Stepwise changes to a nanobody against a Corynebacterium UPF0102 protein

Target, UPF0102 protein IW254_000849: MSTHTADLGVTGERIARQFYEDGGFKLIDANYRSKAGEIDLIVGSDPGSGPANVVFVEVKTRRGRGFGTVESVSHRKMARMRKVAAEWLRGKPLVDVRFDVVEVLIRDHDDHAQLRVFQGVDDGSC

Starting nanobody, numbered sequentially rather than by an antibody scheme: QVQLVESGGGLVQAEGSLRLSCLVSGDIEVVFGMGWYRQAPGKQREFVARISSSGRTKYADSVRGRFTISKDNSKKTLYLQMGSLQPEDTAVYYCRLMAVYDYWGQGTQVTVSS

This is the structural model for those sequences.
Amino acid sequence: MSTHTADLGVTGERIARQFYEDGGFKLIDANYRSKAGEIDLIVGSDPGSGPANVVFVEVKTRRGRGFGTVESVSHRKMARMRKVAAEWLRGKPLVDVRFDVVEVLIRDHDDHAQLRVFQGVDDGSC
Amino acid sequence: QVQLVESGGGLVQAEGSLRLSCLVSGDIEVVFGMGWYRQAPGKQREFVARISSSGRTKYADSVRGRFTISKDNSKKTLYLQMGSLQPEDTAVYYCRLMAVYDYWGQGTQVTVSS
């Protein structure tokens, strides 16, 4: 069973979505497109009091034996995500926002998936 | 054109208090959040506090319990109330507004003498 790149990306997004749903988030939108770019997942949670939390997620999926070296999210990539997120938010009720990157590794030999999650990549709290 | 202007810095004795202000001018359609950062001489800029659009706050461990971040949307102003100041709080304090672009103020000097 070979996985095409399109099939791999769909698989990775499904796995990432499940990770957030297991964490209490619900899917709001997937593969949102605008002229500024695309956001792979938009998920949200309702804390029961106050405005909802919305997380804009970039999903990177690869097949292989392990994760590569951790790469910083580029300024250009963050600027693009912020532009698309701002377009999505226009006219919507007040929400709190976070930007995450999720790496999904699908291993060659057993098809098991591993995740490496970088939460809040633009907030400077390293 | 968005501008951030900090004020309220100065010289203060240890255990003293200061309140920093950051006035936002210009129009921004979507704001993701605002925060305070600081940089002491010879050190990297470090996170101090942030406030989300809904008013949720987060603080660096080194200032929790001593500093309070707040905002007044009608005045387009972000505040940092700093209490129990110590010499190690000496730094240039910067306001940050997180929108499509990052906007930074020019900074305001805080000097805490022993």
């Amino acid at each position: 069973m070979s996985t095409h790149t399109a099939d791999l990306g769909v698989t990775g997004e499904r796995i990432a979505r499940q990770f957030y749903e297991d964490g209490g988030f619900k899917l709001i939108d997937a593969n949102y497109r605008s002229k500024a770019g695309e956001i792979d997942l938009i998920v949200g949670s309702d804390p029961g009091s106050g405005p909802a939390n919305v997380v804009f997620v970039e999903v990177k999926t690869r097949r292989g034996r392990g994760f590569g070296t951790v790469e910083s999210v580029s300024h250009r990539k963050m600027a693009r995500m912020r532009k698309v997120a701002a377009e999505w938010l226009r006219g919507k009720p007040l929400v709190d926002v976070r930007f995450d990157v999720v790496e999904v590794l699908i291993r060659d030999h057993d098809d098991h998936a591993q995740l490496r999650v970088f939460q809040g990549v633009d907030d400077g709290s390293c | 054109q968005v501008q951030l202007v900090e004020s309220g810095g100065g010289l203060v004795q240890a255990e003293g208090s200061l309140r920093l202000s950051c006035l936002v001018s210009g129009d921004i359609e979507v704001v993701f959040g605002m925060g305070w950062y600081r940089q002491a001489p010879g050190k990297q800029r470090e996170f101090v506090a942030r406030i989300s659009s809904s008013g949720r706050t987060k603080y660096a461990d080194s200032v929790r319990g001593r500093f309070t971040i707040s905002k007044d949307n009608s005045k387009k102003t972000l505040y940092l109330q700093m209490g129990s100041l110590q010499p190690e709080d000496t730094a240039v304090y910067y306001c940050r507004l997180m929108a499509v672009y990052d906007y930074w103020g020019q900074g305001t000097q805080v000097t805490v003498s022993s």

All structures and changes in binding described here are computed, not measured.

Trial 1. The Ser52Asn, Ser54Lys variant is predicted to bind the target far worse than the starting design, and yields no reliable pose. Both CDR2 serines originally hydrogen-bond to target Asp96, and Ser54 also rests against target Pro51. Longer side chains may not fit this close arrangement, although the two changes cannot be separated.

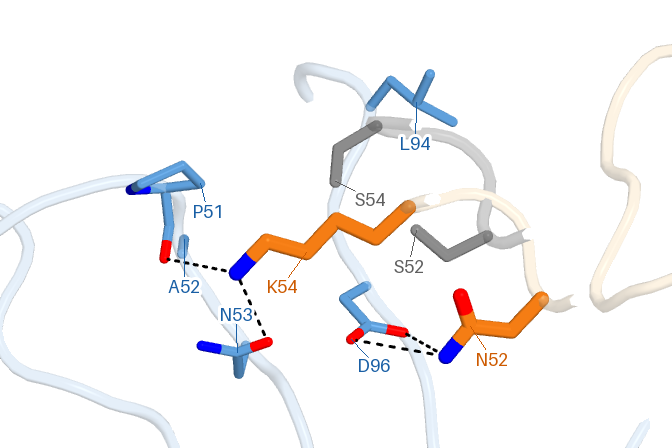
Ser52Asn and Ser54Lys near target Pro51 and Asp96, with old side chains in gray, new ones in orange and target residues in blue. Throughout, dashed lines are the polar contacts of just the one model drawn; only those that persist from model to model count as bonds in the text.

Trial 2. Ser52Arg is flagged for a predicted loss of affinity. Arginine still lies against target Asp96, but loses the serine's hydrogen bond and forms no salt bridge. In CDR3, the backbone bond from Ala99 to target Arg82 also disappears. A short hydrogen-bonding group seems to suit this position better than a long, oppositely charged one.

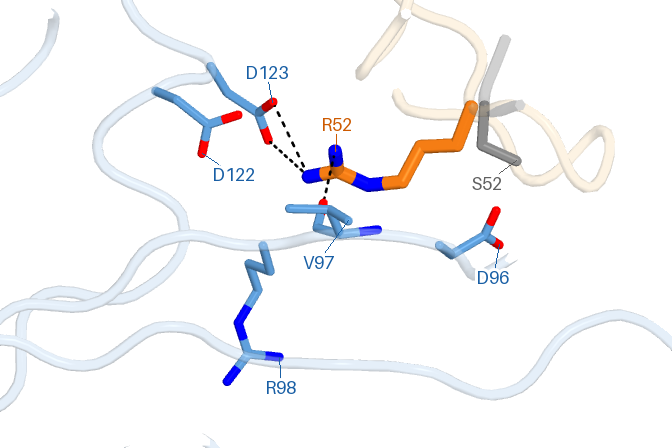
Ser52Arg with target Asp96, Val97 and Arg98.

Trial 3. Relative to the current lead, still the starting design, Arg56Thr with Tyr101Leu reduces predicted binding. Arg56 in CDR2 makes a salt bridge to target Asp96 and hydrogen bonds to target Asn53 and the Pro51 backbone; threonine manages only a hydrogen bond to Asp96. CDR3 position 101 is marginal with either side chain, so the lost arginine network is the likelier cause.

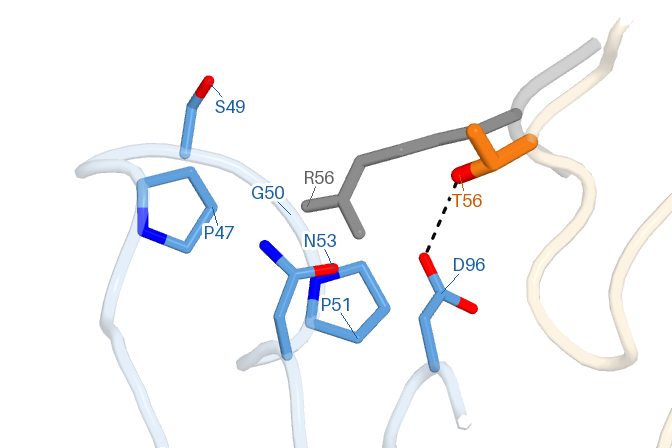
Arg56Thr with target Pro51, Asn53 and Asp96.

Trial 4. The computed affinity of the Ser54Trp, Tyr101Asp variant decreases sharply, and no dependable complex emerges. Tryptophan removes the hydroxyl that bonds to target Asp96 and may crowd target Pro51. Tyr101 only grazes target Arg82 and Lys83, but a cost from the aspartate cannot be excluded.

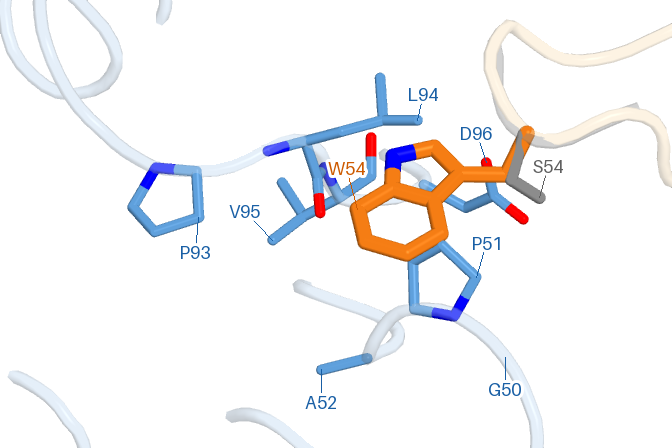
Ser54Trp, laid onto the earlier design's pose, with target Pro51, Leu94 and Asp96.

Trial 5. With Phe32Pro, predicted binding suffers severely, and the nanobody cannot be placed with confidence. The CDR1 phenylalanine packs against target Arg82, Ala85, Ala86 and Leu89 on a helix, and Val97 and Phe99 on a strand. Proline probably leaves this largely nonpolar site unfilled and may also distort the loop.

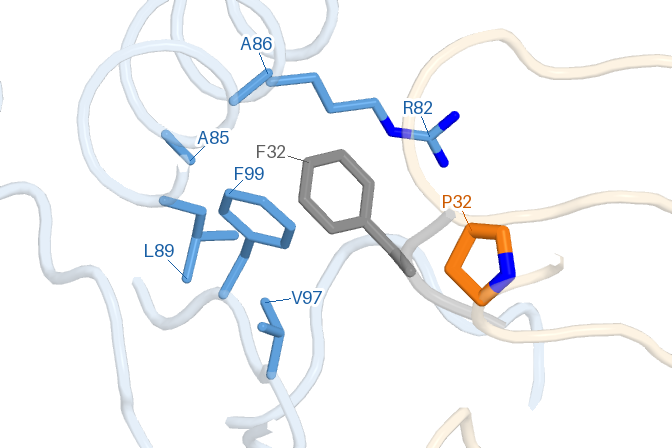
Phe32Pro, laid onto the earlier design's pose, with target Arg82, Ala86, Leu89, Val97 and Phe99.

Trial 6. The Glu29Arg, Ser54Asp variant is expected to bind far worse, with no trustworthy pose. Glu29 in CDR1 normally forms a salt bridge with target Arg90, while Ser54 bonds to target Asp96. Each change puts a like charge beside the former partner, so either could plausibly repel the target.

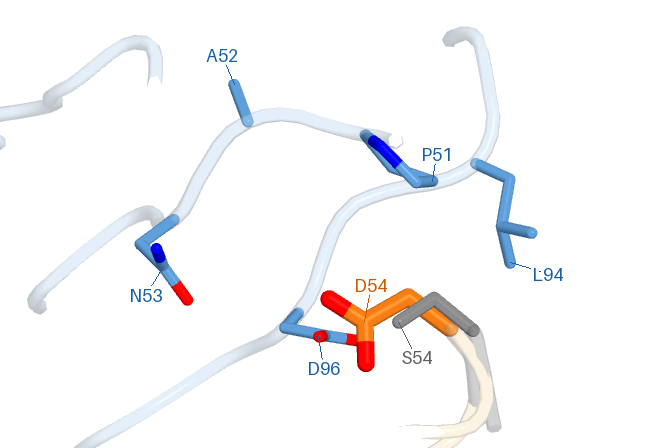
Ser54Asp, laid onto the earlier design's pose, with target Pro51, Asn53 and Asp96.

Trial 7. Glu29Gln registers as a predicted affinity loss. Glutamine is about the size of glutamate but neutral, and it holds no stable contact with the target: both the salt bridge and the packing with target Arg90 vanish. This suggests that the negative charge keeps the side chain engaged.

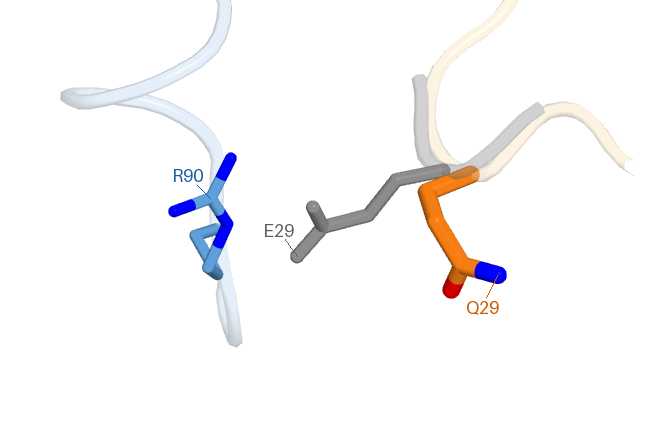
Glu29Gln with target Arg90.

Trial 8. Val30Ile with Arg96Lys does essentially nothing to predicted binding, and neither is retained. In CDR1, isoleucine covers target Ala86 and Leu89 as valine does. The binder's Arg96, in CDR3, bonds to the backbone of target Asp122 but sits close to the like charge of target Arg82. Lysine gives up both interactions and only brushes target Cys126, so the effects may cancel.

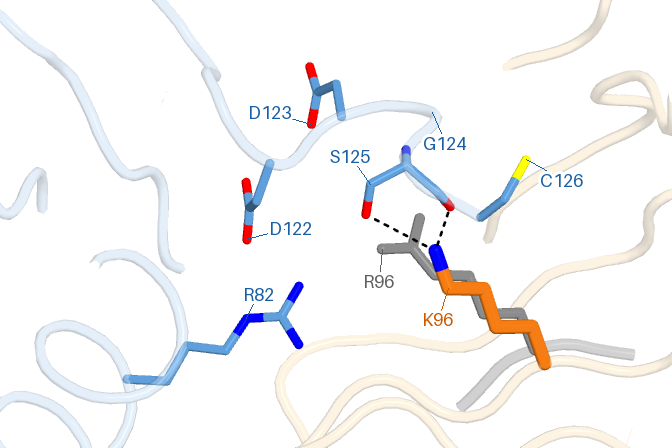
Arg96Lys with target Arg82, Asp122 and Cys126.

Trial 9. The Arg96Tyr variant's predicted affinity increases, and it becomes the current lead. Tyrosine itself makes only glancing contact with target Arg82 and Asp122, but its CDR3 neighbors engage: Met98 now packs against target Arg82 and Phe99, and Tyr101 against target Ala79. Some packing by binder Glu29 and Arg50 is lost. A neutral ring may let the loop settle against the positively charged helix in a way that neither arginine nor lysine allows.

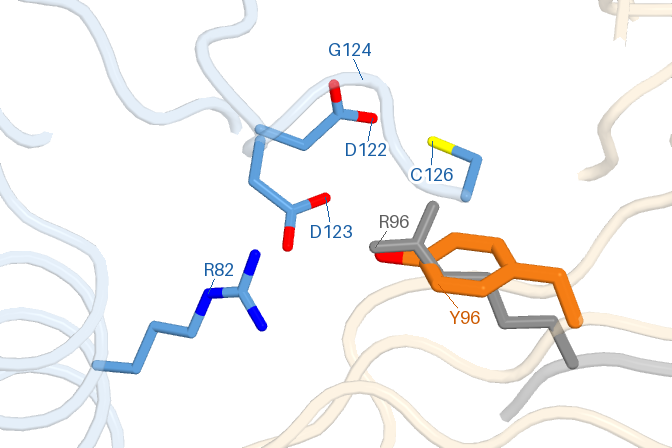
Arg96Tyr with target Arg82 and Asp122.

Trial 10. When Phe32Met and Tyr96Phe are combined, modelled binding suffers badly and the pose becomes uncertain. Methionine is nonpolar but lacks the flat ring that spans the target surface from Arg82 and Leu89 to Val97 and Phe99. That seems the likelier cause, since Tyr96 has little direct contact, but loss of its hydroxyl is not tested separately.

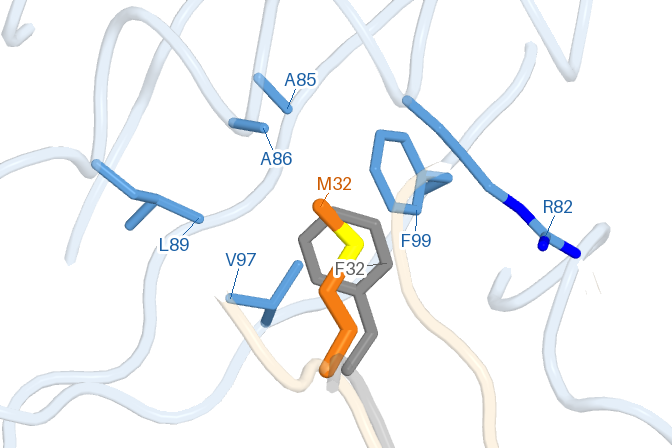
Phe32Met with target Arg82, Leu89, Val97 and Phe99.

Trial 11. The Ser53Trp, Asp102Trp variant is predicted to bind worse. In CDR2, Trp53 gains packing with target Leu94 and Val95 and a backbone hydrogen bond to target Asp96, all of which serine scarcely reaches. In CDR3, however, Trp102 forfeits the salt bridge to target Arg82, while Met98 leaves target Phe99 and Tyr101 leaves target Ala79. These losses may outweigh the gains at position 53 and elsewhere.

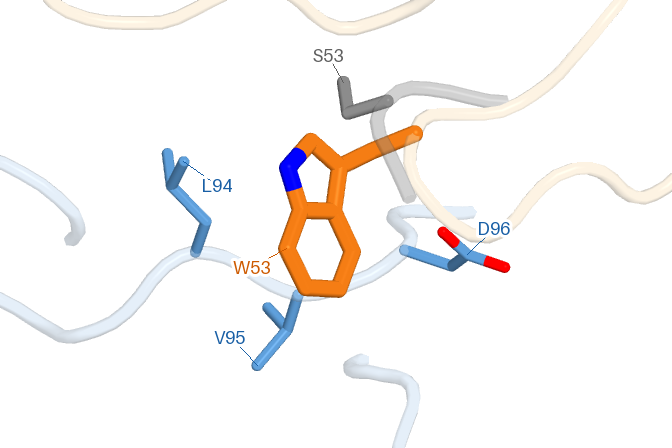
Ser53Trp with target Leu94, Val95 and Asp96.

Trial 12. Met98Leu is flagged for a large predicted affinity loss, with no credible pose. In the current lead, this CDR3 methionine lies against target Arg82 and Phe99. Leucine is similarly hydrophobic, so the result points to shape: a branched side chain may not fit where a slender, flexible one does.

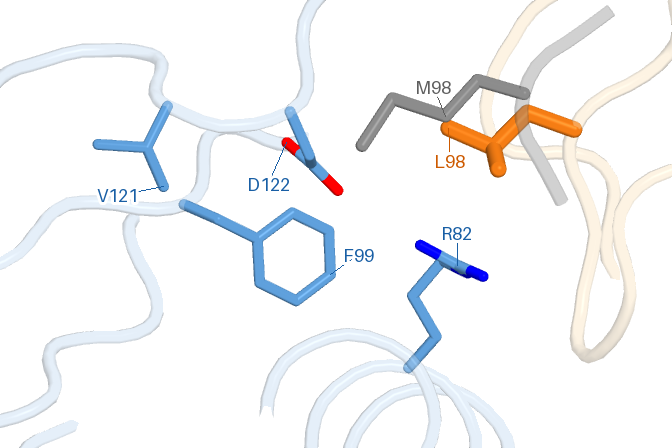
Met98Leu with target Arg82 and Phe99.

Trial 13. Ser53Arg with Val100Ile greatly improves predicted binding, and both enter the current lead, which keeps Tyr96. Arg53 packs against target Leu94 and Val97, hydrogen-bonds to the backbone of target Val95, and uses its own backbone to bond to target Asp96. In CDR3, Ile100 rests on target Lys83 as valine does. The new contacts point to the arginine, whose long stem and polar tip both suit this stretch, but the changes are not isolated.

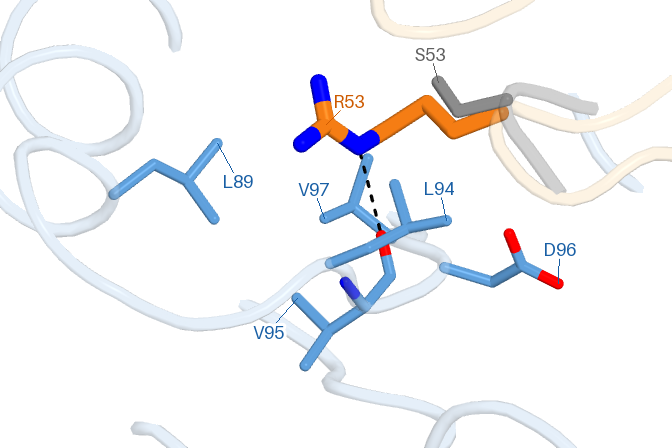
Ser53Arg with target Leu94, Val95, Asp96 and Val97.

Trial 14. With Arg53Gly, computed affinity decreases. Glycine keeps none of the arginine's packing or hydrogen bonds and merely skims target Leu94 and Asp96. Binder Phe32 also loses contact with target Ala85 and Ala86. Since Ile100 is still present, the result supports a contribution from Arg53 itself.

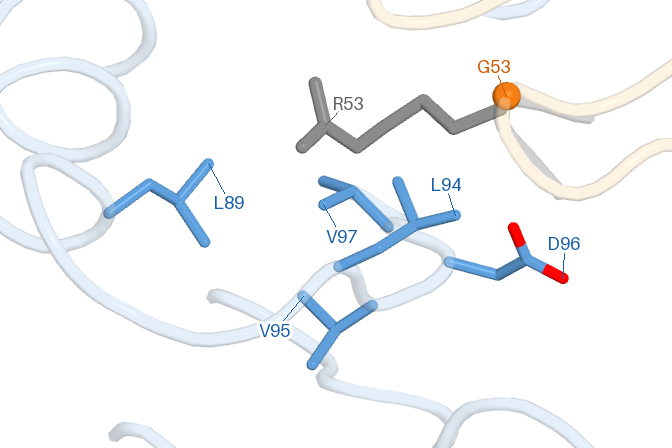
Arg53Gly with target Leu94, Val95, Asp96 and Val97.

Trial 15. With Val30Ile alone, predicted binding is essentially unaffected, and valine stays. Isoleucine reaches target Leu89 as well as Ala86, and binder Ile100 picks up target Arg82. The added contacts bring no evident benefit; consistent with trial 8, either branched residue appears adequate here.

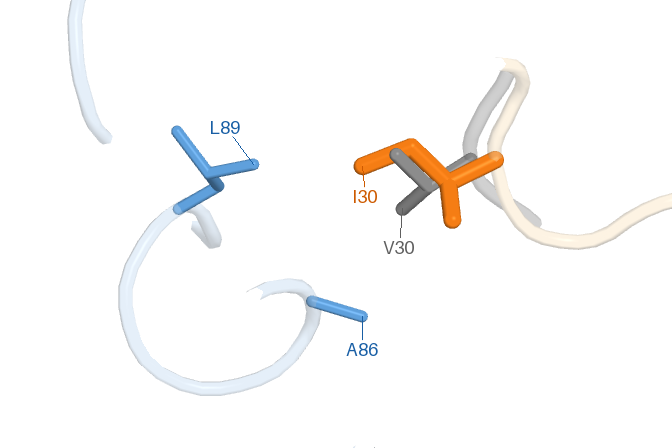
Val30Ile with target Ala86 and Leu89.

Trial 16. The Ser54Pro variant is expected to bind worse. Proline packs against target Val95 and Asp96, but has neither a hydroxyl nor a backbone NH, and both hydrogen bonds to Asp96 are lost. The neighboring Ser52 and Arg53 also lose some packing. Nonpolar contact apparently cannot replace the serine's bonds.

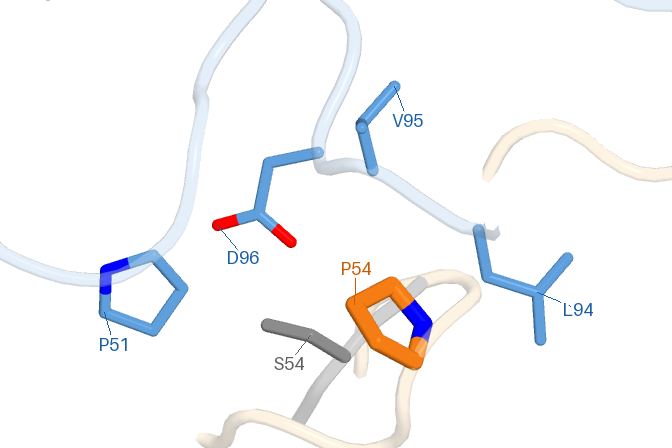
Ser54Pro with target Pro51, Val95 and Asp96.

The best design overall is that of trial 13, carrying Ser53Arg, Arg96Tyr and Val100Ile. It is predicted to bind far better than the starting nanobody, with a confidently modelled interface.

Final sequence: QVQLVESGGGLVQAEGSLRLSCLVSGDIEVVFGMGWYRQAPGKQREFVARISRSGRTKYADSVRGRFTISKDNSKKTLYLQMGSLQPEDTAVYYCYLMAIYDYWGQGTQVTVSS

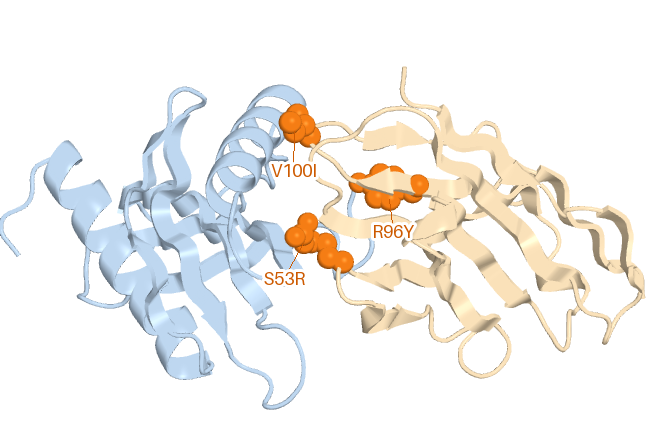
The final complex, with the target in pale blue, the binder in pale orange and side chains that differ from the start as orange spheres.

The predictions favor a binder that fills the nonpolar site between the target's helix and strand, and surrounds target Asp96 with hydrogen bonds. Phe32 serves the first role, with valine or isoleucine at position 30 and an unbranched Met98 against target Arg82 and Phe99. The second calls for small hydroxyl side chains at binder positions 52 and 54 and the reach of Arg56, with Arg53 extending along target Leu94 to Val97. Acidic residues at binder positions 29 and 102 pair with target Arg90 and Arg82, and neutral tyrosine is preferred to a positive residue at binder position 96.

The predictions argue against replacing the Phe32 ring, branching at position 98, bulk or proline in place of Ser52 or Ser54, stripping the side chain from position 53, and removing the salt bridges. The evidence for Phe32, Ser54, Arg56 and Asp102 rests partly or wholly on paired changes and is less certain in its details.